# An antibody Fv against an Acidobacteriota RNA-binding protein

A loop tryptophan, near a helix bearing several glutamates, marks this site on an RNA-binding protein from an Acidobacteriota bacterium.

Target sequence: MTKLFIGNIPHASADTELQEWVESQGFQVESAQIIRDRSTGQSRGFGFVVLNEEWKLKDAINALNGQRMGGRVLTVNEALPQTPRSDGRAQRPSEPRDRRP

Starting antibody Fv: VH: EVQLLESGGGLVQPGGSLRLSCAASGFTVSDYLMSWVRQAPGKGLEWVSSIYRSGTLIYYADSVKGRFTISRDNSKNTLYLQMNSLRAEDTAVYYCARGGVSSRTYSNGLDVWGQGTTVTVSS VL: QAVLTQPASLSASPGASASLTCTLRSGISVGIGPIYWYQQKPGSPPQYLLRYFSDLNKQQGSGVPSRFSGSKDASANAGILLISGLQSEDEADYYCMIMYDGALVFGGGTKLTVL

The predicted pose of the binder on its target:
């Protein structure tokens, strides 16, 4: 499963707009999710995109990283594995620690 | 059945304006990628503009940026192309086309095309 | 410098196969995305034929005969439309298309003549 972390996403963006942007760059998207503050619903400015399994992670990152969505230059990296929560609740995605240009 | 019908073509002088319409039936335009593609007489296909399902992601060919505006009216299930500052090289048949269904595929090729409407830019 | 290059014309005999190429510009790998194919007969709008990304990720257009198939030649940096068992109704213009950098980019088209 090819999963991307995407940072610097315009705050007004919806999940469907992130998906459509990645599609406009020539990729097939299985899912897209912008991470939002649970209490306010506001975008945290990053999200995750799952690509079709046919795509190689490195090739997708090289094609997408540094490209513009709206007025912002996006950062695109490999998504880090999620860290399980100790209380058994659903795990939220972890942000990447390695942000490459 | 699923259909696209373009209208609004005609003869116009250079520098003039024209608005094309594309009436859709059998599907909801806001569920699909919608595009305009043109074909000059005896020439190949040239993509002009696309509007994505959200309505906020819009792209134009470099040759028409700043002169053409794509839009849609969801209440009328209709796609539009406003063409300003027309030039002789804009002379073409203009096709309206729908991107494919998104149930498992996120960006399919243009699977439904209209019959086209002819725009002639000439003195 | 065209993004997609197709030969202007190709001839083949009824019953034979035709192999139509769509070559991507240097710097754009054929492996990065799907190639879409369209048929256009005189006086008609284009019709969607198929897309090909890989053998595991391809789609035939509705009602398109199985004798139309897609592939890629990585060494030539090209998408390929194969039409086997050529029939006279296959005489048409054929266009390839990719989605690239926010655009839908068409090739120049190939006129297929069935002699």
């Amino acid at each position: 499963m090819t999963k991307l972390f995407i940072g610097n996403i315009p705050h007004a963006s919806a999940d469907t707009e992130l998906q459509e942007w990645v599609e406009s760059q020539g990729f097939q998207v299985e899912s897209a999710q912008i991470i939002r503050d649970r209490s306010t619903g506001q975008s945290r400015g990053f999200g995750f995109v799952v690509l079709n399994e046919e795509w190689k992670l490195k090739d997708a990152i090289n094609a997408l990283n540094g490209q513009r969505m709206g007025g912002r230059v996006l950062t695109v990296n490999e998504a880090l594995p999620q860290t399980p929560r100790s209380d058994g609740r659903a795990q939220r995605p972890s942000e990447p620690r390695d942000r490459r240009p | 059945e699923v259909q696209l019908l373009e209208s609004g073509g005609g003869l116009v002088q250079p520098g003039g304006s024209l608005r094309l319409s594309c009436a859709a039936s059998g599907f909801t335009v806001s569920d699909y990628l919608m595009s305009w593609v043109r074909q000059a007489p005896g020439k190949g296909l040239e993509w002009v503009s696309s509007i994505y399902r959200s309505g906020t992601l819009i792209y134009y060919a470099d040759s028409v940026k700043g002169r053409f505006t794509i839009s849609r009216d969801n209440s009328k299930n209709t796609l539009y192309l406003q063409m300003n500052s027309l030039r002789a090289e804009d002379t073409a048949v203009y096709y309206c086309a729908r991107g494919g269904v998104s149930s498992r595929t996120y960006s399919n090729g243009l699977d439904v095309w209209g019959q086209g409407t002819t725009v002639t830019v000439s003195s | 410098q065209a993004v997609l290059t197709q030969p202007a014309s190709l001839s083949a005999s009824p019953g034979a196969s035709a192999s139509l190429t769509c070559t991507l510009r240097s710097g754009i790998s054929v492996g990065i995305g799907p190639i879409y194919w369209y048929q256009q007969k005189p006086g008609s709008p284009p019709q969607y034929l198929l897309r090909y990304f890989s053998d595991l990720n391809k789609q035939q257009g509705s009602g398109v005969p199985s004798r139309f198939s897609g592939s890629k030649d990585a060494s030539a940096n090209a998408g390929i439309l194969l039409i086997s068992g050529l029939q006279s109704e296959d005489e048409a213009d054929y266009y390839c298309m990719i989605m690239y950098d926010g655009a839908l980019v068409f090739g120049g088209g190939t006129k297929l003549t069935v002699l």

All structures and effects on binding here are a prediction model's estimates, not measurements. Residues are numbered sequentially along each chain, not by an antibody scheme.

## CDR-L3 and CDR-H2 along the helix

Problem: Does light-chain D101->N damage the interface?

Solution: No, it likely benefits binding greatly. In CDR-L3, the aspartate grazes target S24, Q25 and Q67, while asparagine grazes S24 and Q25. These contacts explain little, but shedding a negative charge near an acidic helix may help. This mutant becomes the working design.

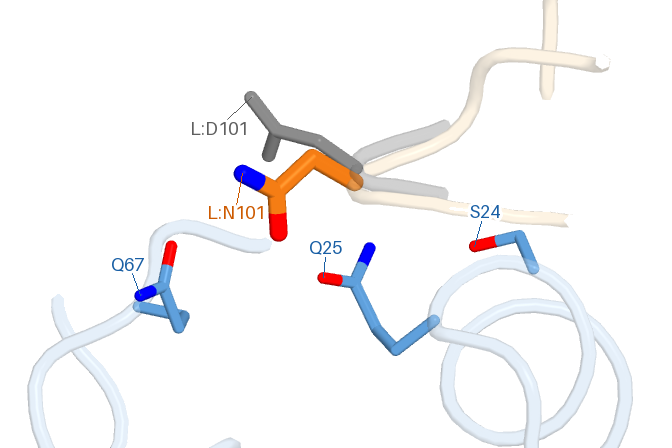
Light-chain D101->N near target S24, Q25 and Q67, with the old side chain gray, the new one orange and target residues blue. In every panel, a dashed line is a polar contact in that particular model; a bond that most other predictions lack is treated as absent in the text.

Problem: What is the likely effect of light-chain M99->N?

Solution: Likely a large loss in binding. This CDR-L3 methionine rests against target S24, and the mutant cannot be placed reliably. Shorter, polar asparagine probably leaves that space unfilled.

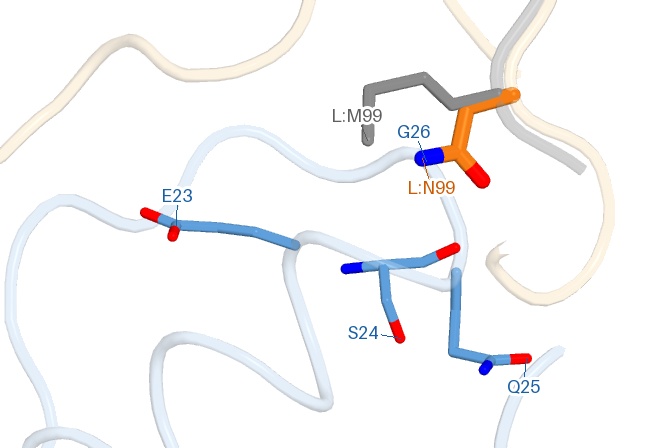
Light-chain M99->N near target S24 and G26.

Problem: Does heavy-chain T56->P enhance affinity over the working design?

Solution: No, predicted affinity is sharply diminished. The CDR-H2 threonine hydrogen-bonds to target E17, which proline, lacking a donor, only brushes. The Fv shifts, separating heavy-chain Y59 from target S24 and breaking the backbone hydrogen bond from light-chain I32 to target W55. New contacts with target T16, G26 and F27 apparently cannot compensate.

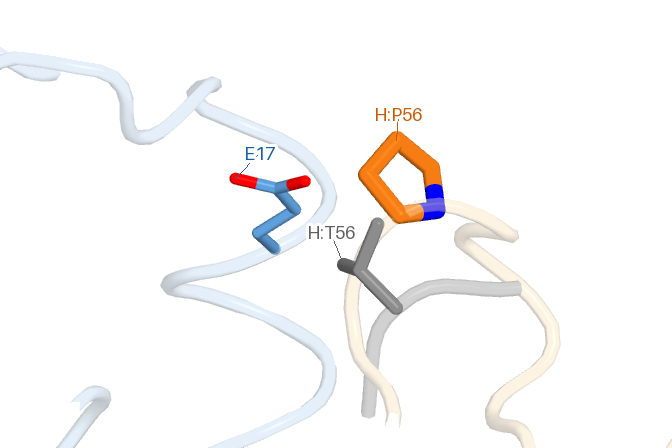
Heavy-chain T56->P near target E17.

Problem: How would you describe the impact of heavy-chain S54->W on binding?

Solution: Strongly negative, most likely. This CDR-H2 serine hydrogen-bonds to target E20 through both backbone and side chain. Tryptophan yields no dependable pose, perhaps because it replaces the hydroxyl with a bulky ring.

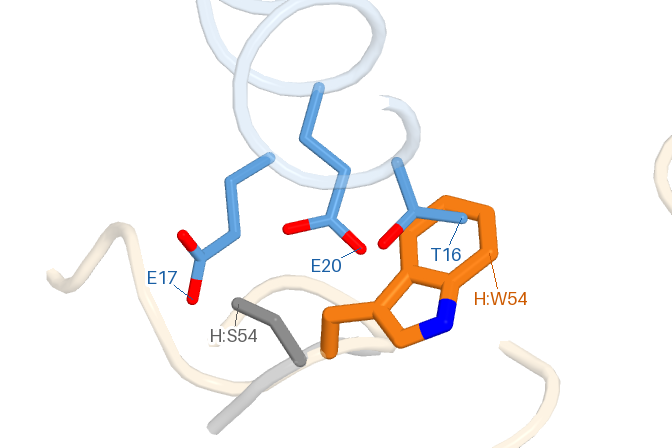
Heavy-chain S54->W near target T16, E17 and E20.

Problem: Does heavy-chain Y52->T harm the interface?

Solution: Yes, binding likely suffers badly. The CDR-H2 tyrosine lies against target E20 and S24. Threonine touches and hydrogen-bonds to E20, but the pose moves and backbone hydrogen bonds to target E20, S24 and W55 disappear. The ring may set how the Fv sits.

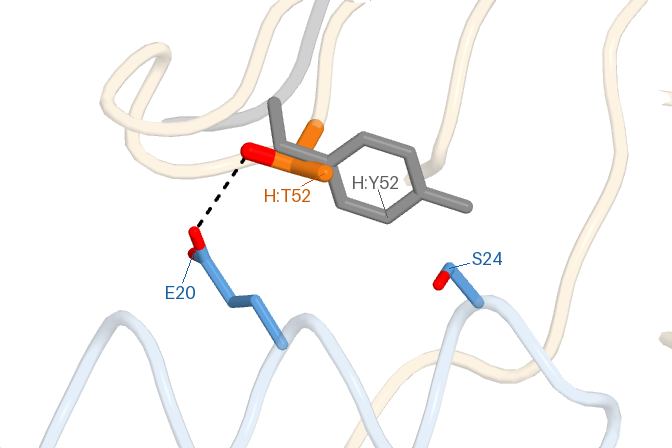
Heavy-chain Y52->T near target E20 and S24.

Problem: What is the likely effect of heavy-chain L57->I?

Solution: Likely a steep loss in binding. This CDR-H2 leucine leans on target E20, while the mutant's placement is uncertain. Isoleucine is similarly hydrophobic but branches nearer the backbone, so shape seems to matter.

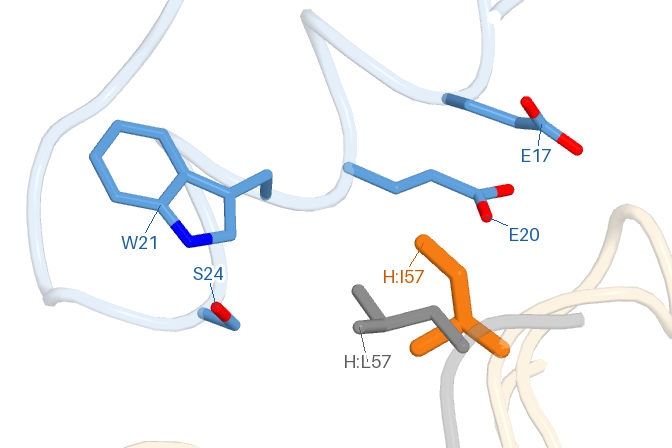
Heavy-chain L57->I near target E20 and W21.

Problem: Does the heavy-chain S54->N mutant show enhanced affinity?

Solution: No, computed affinity is much lower. No trustworthy pose remains to preserve serine's bonds to target E20. Asparagine can donate hydrogen bonds, but probably at an unsuitable distance or angle here.

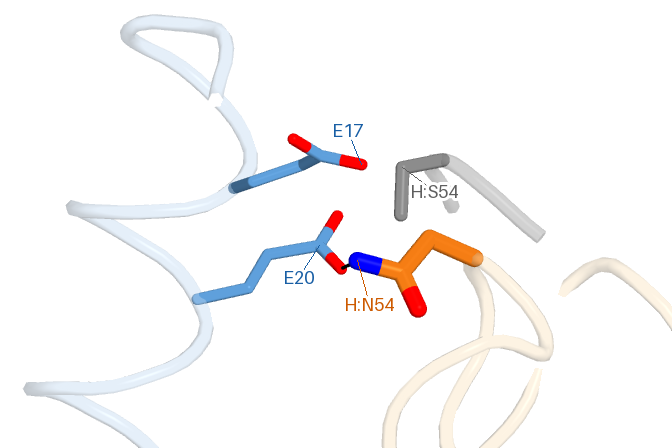
Heavy-chain S54->N near target E17 and E20.

Problem: What impact does light-chain G102->N have on binding?

Solution: Negative, most likely. The CDR-L3 glycine bonds backbone to backbone with target S24. Asparagine instead makes side-chain hydrogen bonds to target S24 and Q25, while heavy-chain Y59 loses its bond to target S24 and light-chain I32 its bond to target W55. Glycine may permit a closer fit.

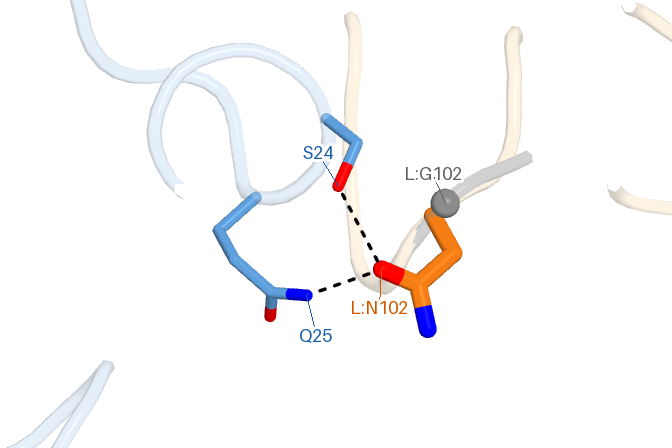
Light-chain G102->N near target S24 and Q25.

Problem: Does heavy-chain Y52->K damage the interface?

Solution: Yes, binding likely suffers greatly. Lysine trades the ring's packing against target E20 and S24 for salt bridges to E20 and E23. The Fv shifts, and heavy-chain R53, S54 and L57 each lose an interaction with target E20. As with threonine, new polar contacts seem a poor substitute for the ring.

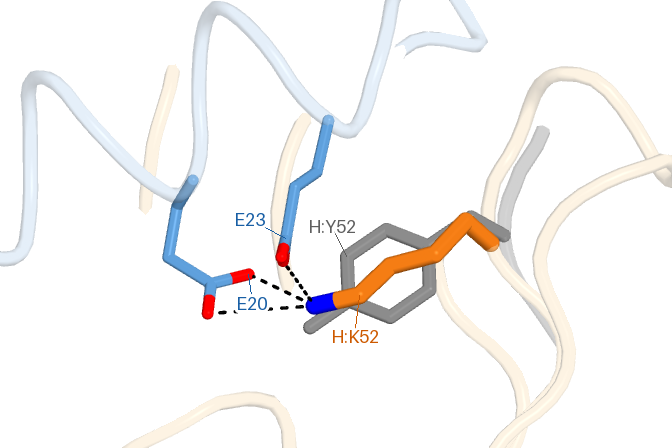
Heavy-chain Y52->K near target E20 and E23.

## The tryptophan loop and the glutamates

Problem: What is the likely effect of light-chain P34->V?

Solution: Likely a major loss in binding. This CDR-L1 proline sits against target W55, and valine gives no convincing complex. Proline suits aromatic faces and stiffens loops, and either property could matter.

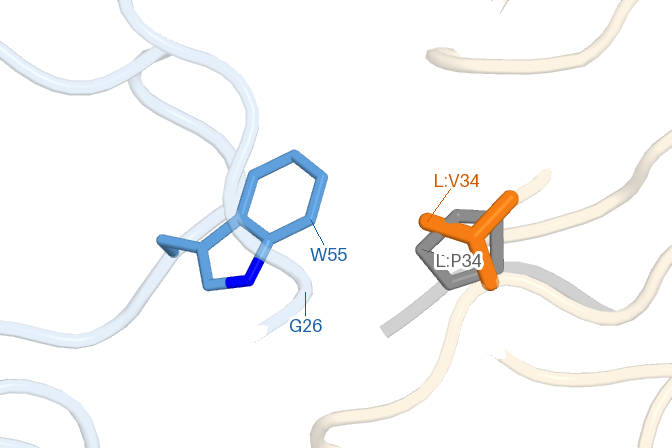
Light-chain P34->V near target G26 and W55.

Problem: Does heavy-chain R53->N raise affinity above the working design's?

Solution: No, predicted affinity falls steeply. The CDR-H2 arginine forms salt bridges with target E20 and E23, and its backbone bonds to E20. The mutant has no reliable pose, plausibly because asparagine lacks both charge and reach.

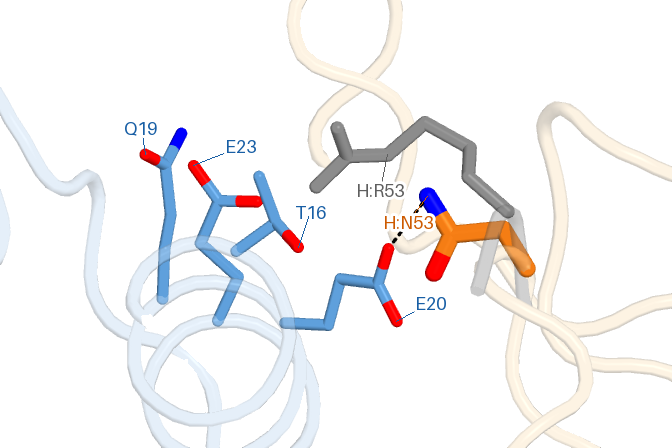
Heavy-chain R53->N near target E20 and E23.

Problem: How would you describe the impact of heavy-chain S54->H?

Solution: Very negative for binding, most likely. Serine's hold on target E20 gives way to an uncertain placement. Histidine's ring probably cannot donate a hydrogen bond from where the small hydroxyl does.

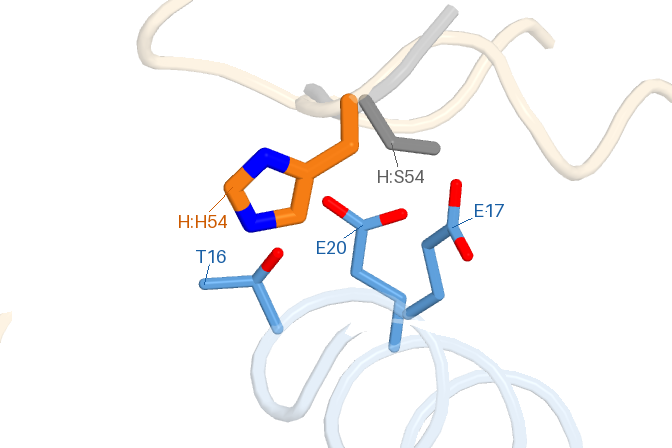
Heavy-chain S54->H near target T16, E17 and E20.

Problem: Does light-chain G33->N harm the interface?

Solution: Yes, binding likely suffers. This CDR-L1 glycine skims target G26 and W55. Asparagine finds no lasting contact, and light-chain I32 loses its backbone bond to target W55, suggesting a loop disturbed for no return.

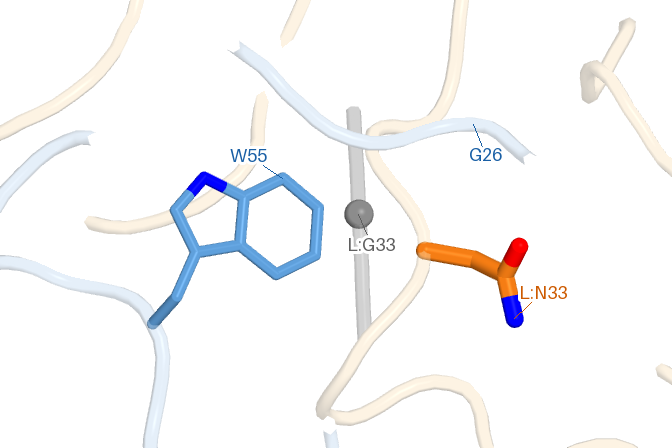
Light-chain G33->N near target G26 and W55.

Problem: What is the likely effect of light-chain G33->D?

Solution: Likely a large loss in binding. Glycine lies lightly against target G26 and W55, whereas the mutant cannot be positioned with confidence. Aspartate fares worse than asparagine, perhaps because the acidic site repels it.

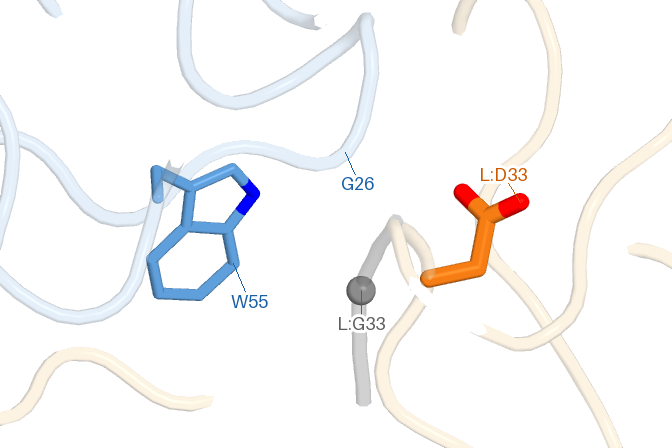
Light-chain G33->D near target G26 and W55.

Problem: Does the light-chain I32->E mutant show enhanced affinity?

Solution: No, modelled affinity is greatly diminished. The CDR-L1 isoleucine presses against target D59 while its backbone bonds to target W55. Glutamate leaves the pose unresolved, plausibly because it brings like charges together.

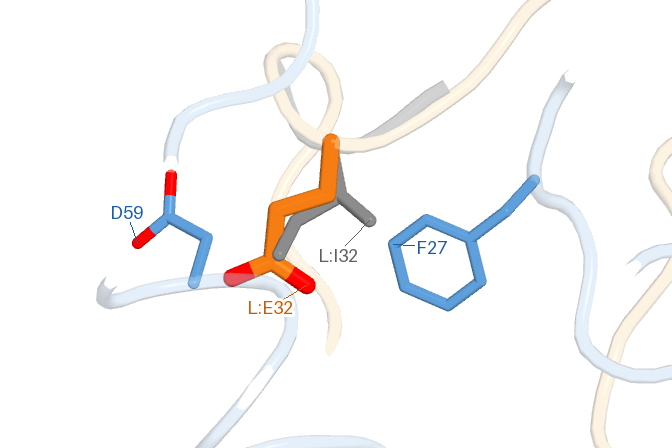
Light-chain I32->E near target F27 and D59.

Problem: What impact does heavy-chain S54->K have on binding?

Solution: Strongly negative, most likely. Lysine gives up the hydroxyl that bonds to target E20, and no dependable pose emerges despite its complementary charge. Together with tryptophan, asparagine and histidine, it points to a need for serine's size and geometry.

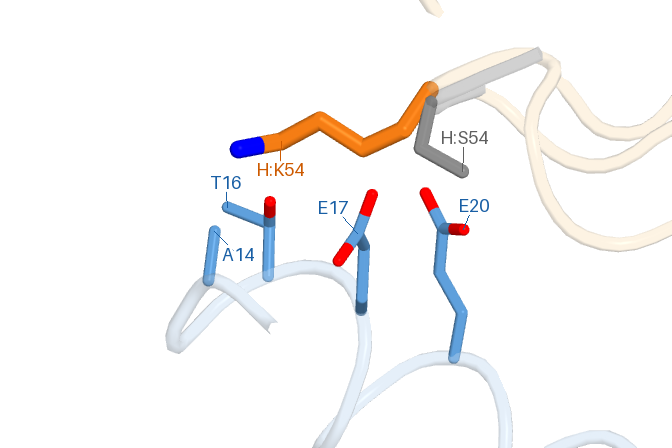
Heavy-chain S54->K near target E17 and E20.

## The light chain at the helix's tip

Problem: Does light-chain N101->G damage the interface?

Solution: No, it likely benefits binding. Asparagine brushes target S24 and Q25, and glycine only Q25, so contacts do not explain the gain. Glycine keeps the position uncharged and may let CDR-L3 turn more easily. The mutation joins the working design.

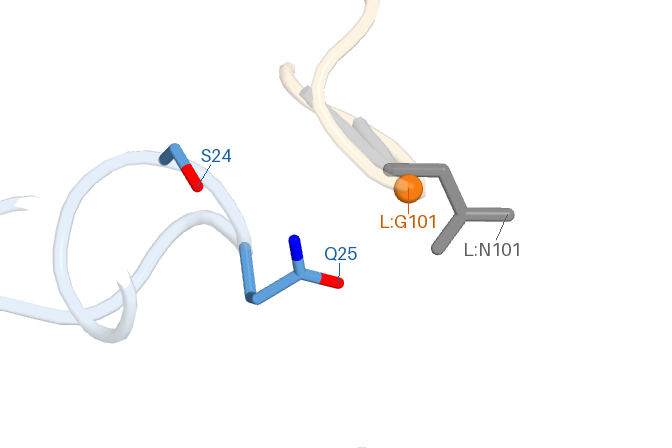
Light-chain N101->G near target S24 and Q25.

Problem: What is the likely effect of light-chain G33->Y?

Solution: Likely a gain in binding. Glycine only grazes target W55, whereas tyrosine settles against target G26, which light-chain M99 stops touching. An aromatic ring may cover the backbone exposed at that target glycine as asparagine and aspartate cannot. The mutation is kept.

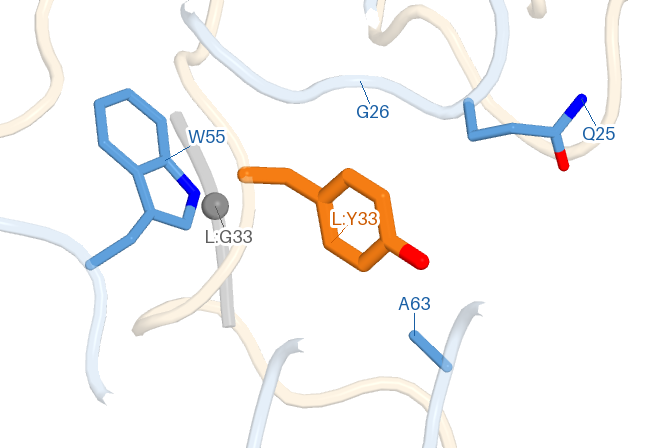
Light-chain G33->Y near target G26 and W55.

## The whole interface

The best design carries light-chain G33->Y and D101->G, the latter by way of asparagine. Its predicted binding is far better than the start's, and its interface is modelled with confidence.

Final sequence: VH: EVQLLESGGGLVQPGGSLRLSCAASGFTVSDYLMSWVRQAPGKGLEWVSSIYRSGTLIYYADSVKGRFTISRDNSKNTLYLQMNSLRAEDTAVYYCARGGVSSRTYSNGLDVWGQGTTVTVSS VL: QAVLTQPASLSASPGASASLTCTLRSGISVGIYPIYWYQQKPGSPPQYLLRYFSDLNKQQGSGVPSRFSGSKDASANAGILLISGLQSEDEADYYCMIMYGGALVFGGGTKLTVL

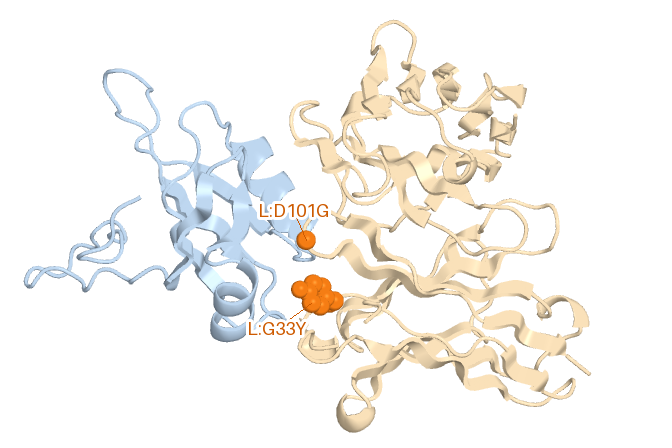
The final complex, with the target pale blue, the binder pale orange and side chains that differ from the start as orange spheres.

Along the helix, the predictions favor surrounding target E20 with an aromatic ring at heavy-chain 52, arginine at 53, serine at 54 and leucine at 57, while heavy-chain T56 hydrogen-bonds to target E17. Target S24 is held by heavy-chain Y59 and the backbone of light-chain G102.

Around target G26 and W55, they favor hydrophobic isoleucine at light-chain 32, tyrosine at 33 and proline at 34. In CDR-L3, methionine is preferred to asparagine at 99, and glycine does best among the residues tried at 101.

They disfavor acidic side chains at light-chain 32, 33 and 101, larger residues at heavy-chain 54, and trading a well-seated ring or backbone contact for new side-chain hydrogen bonds or salt bridges.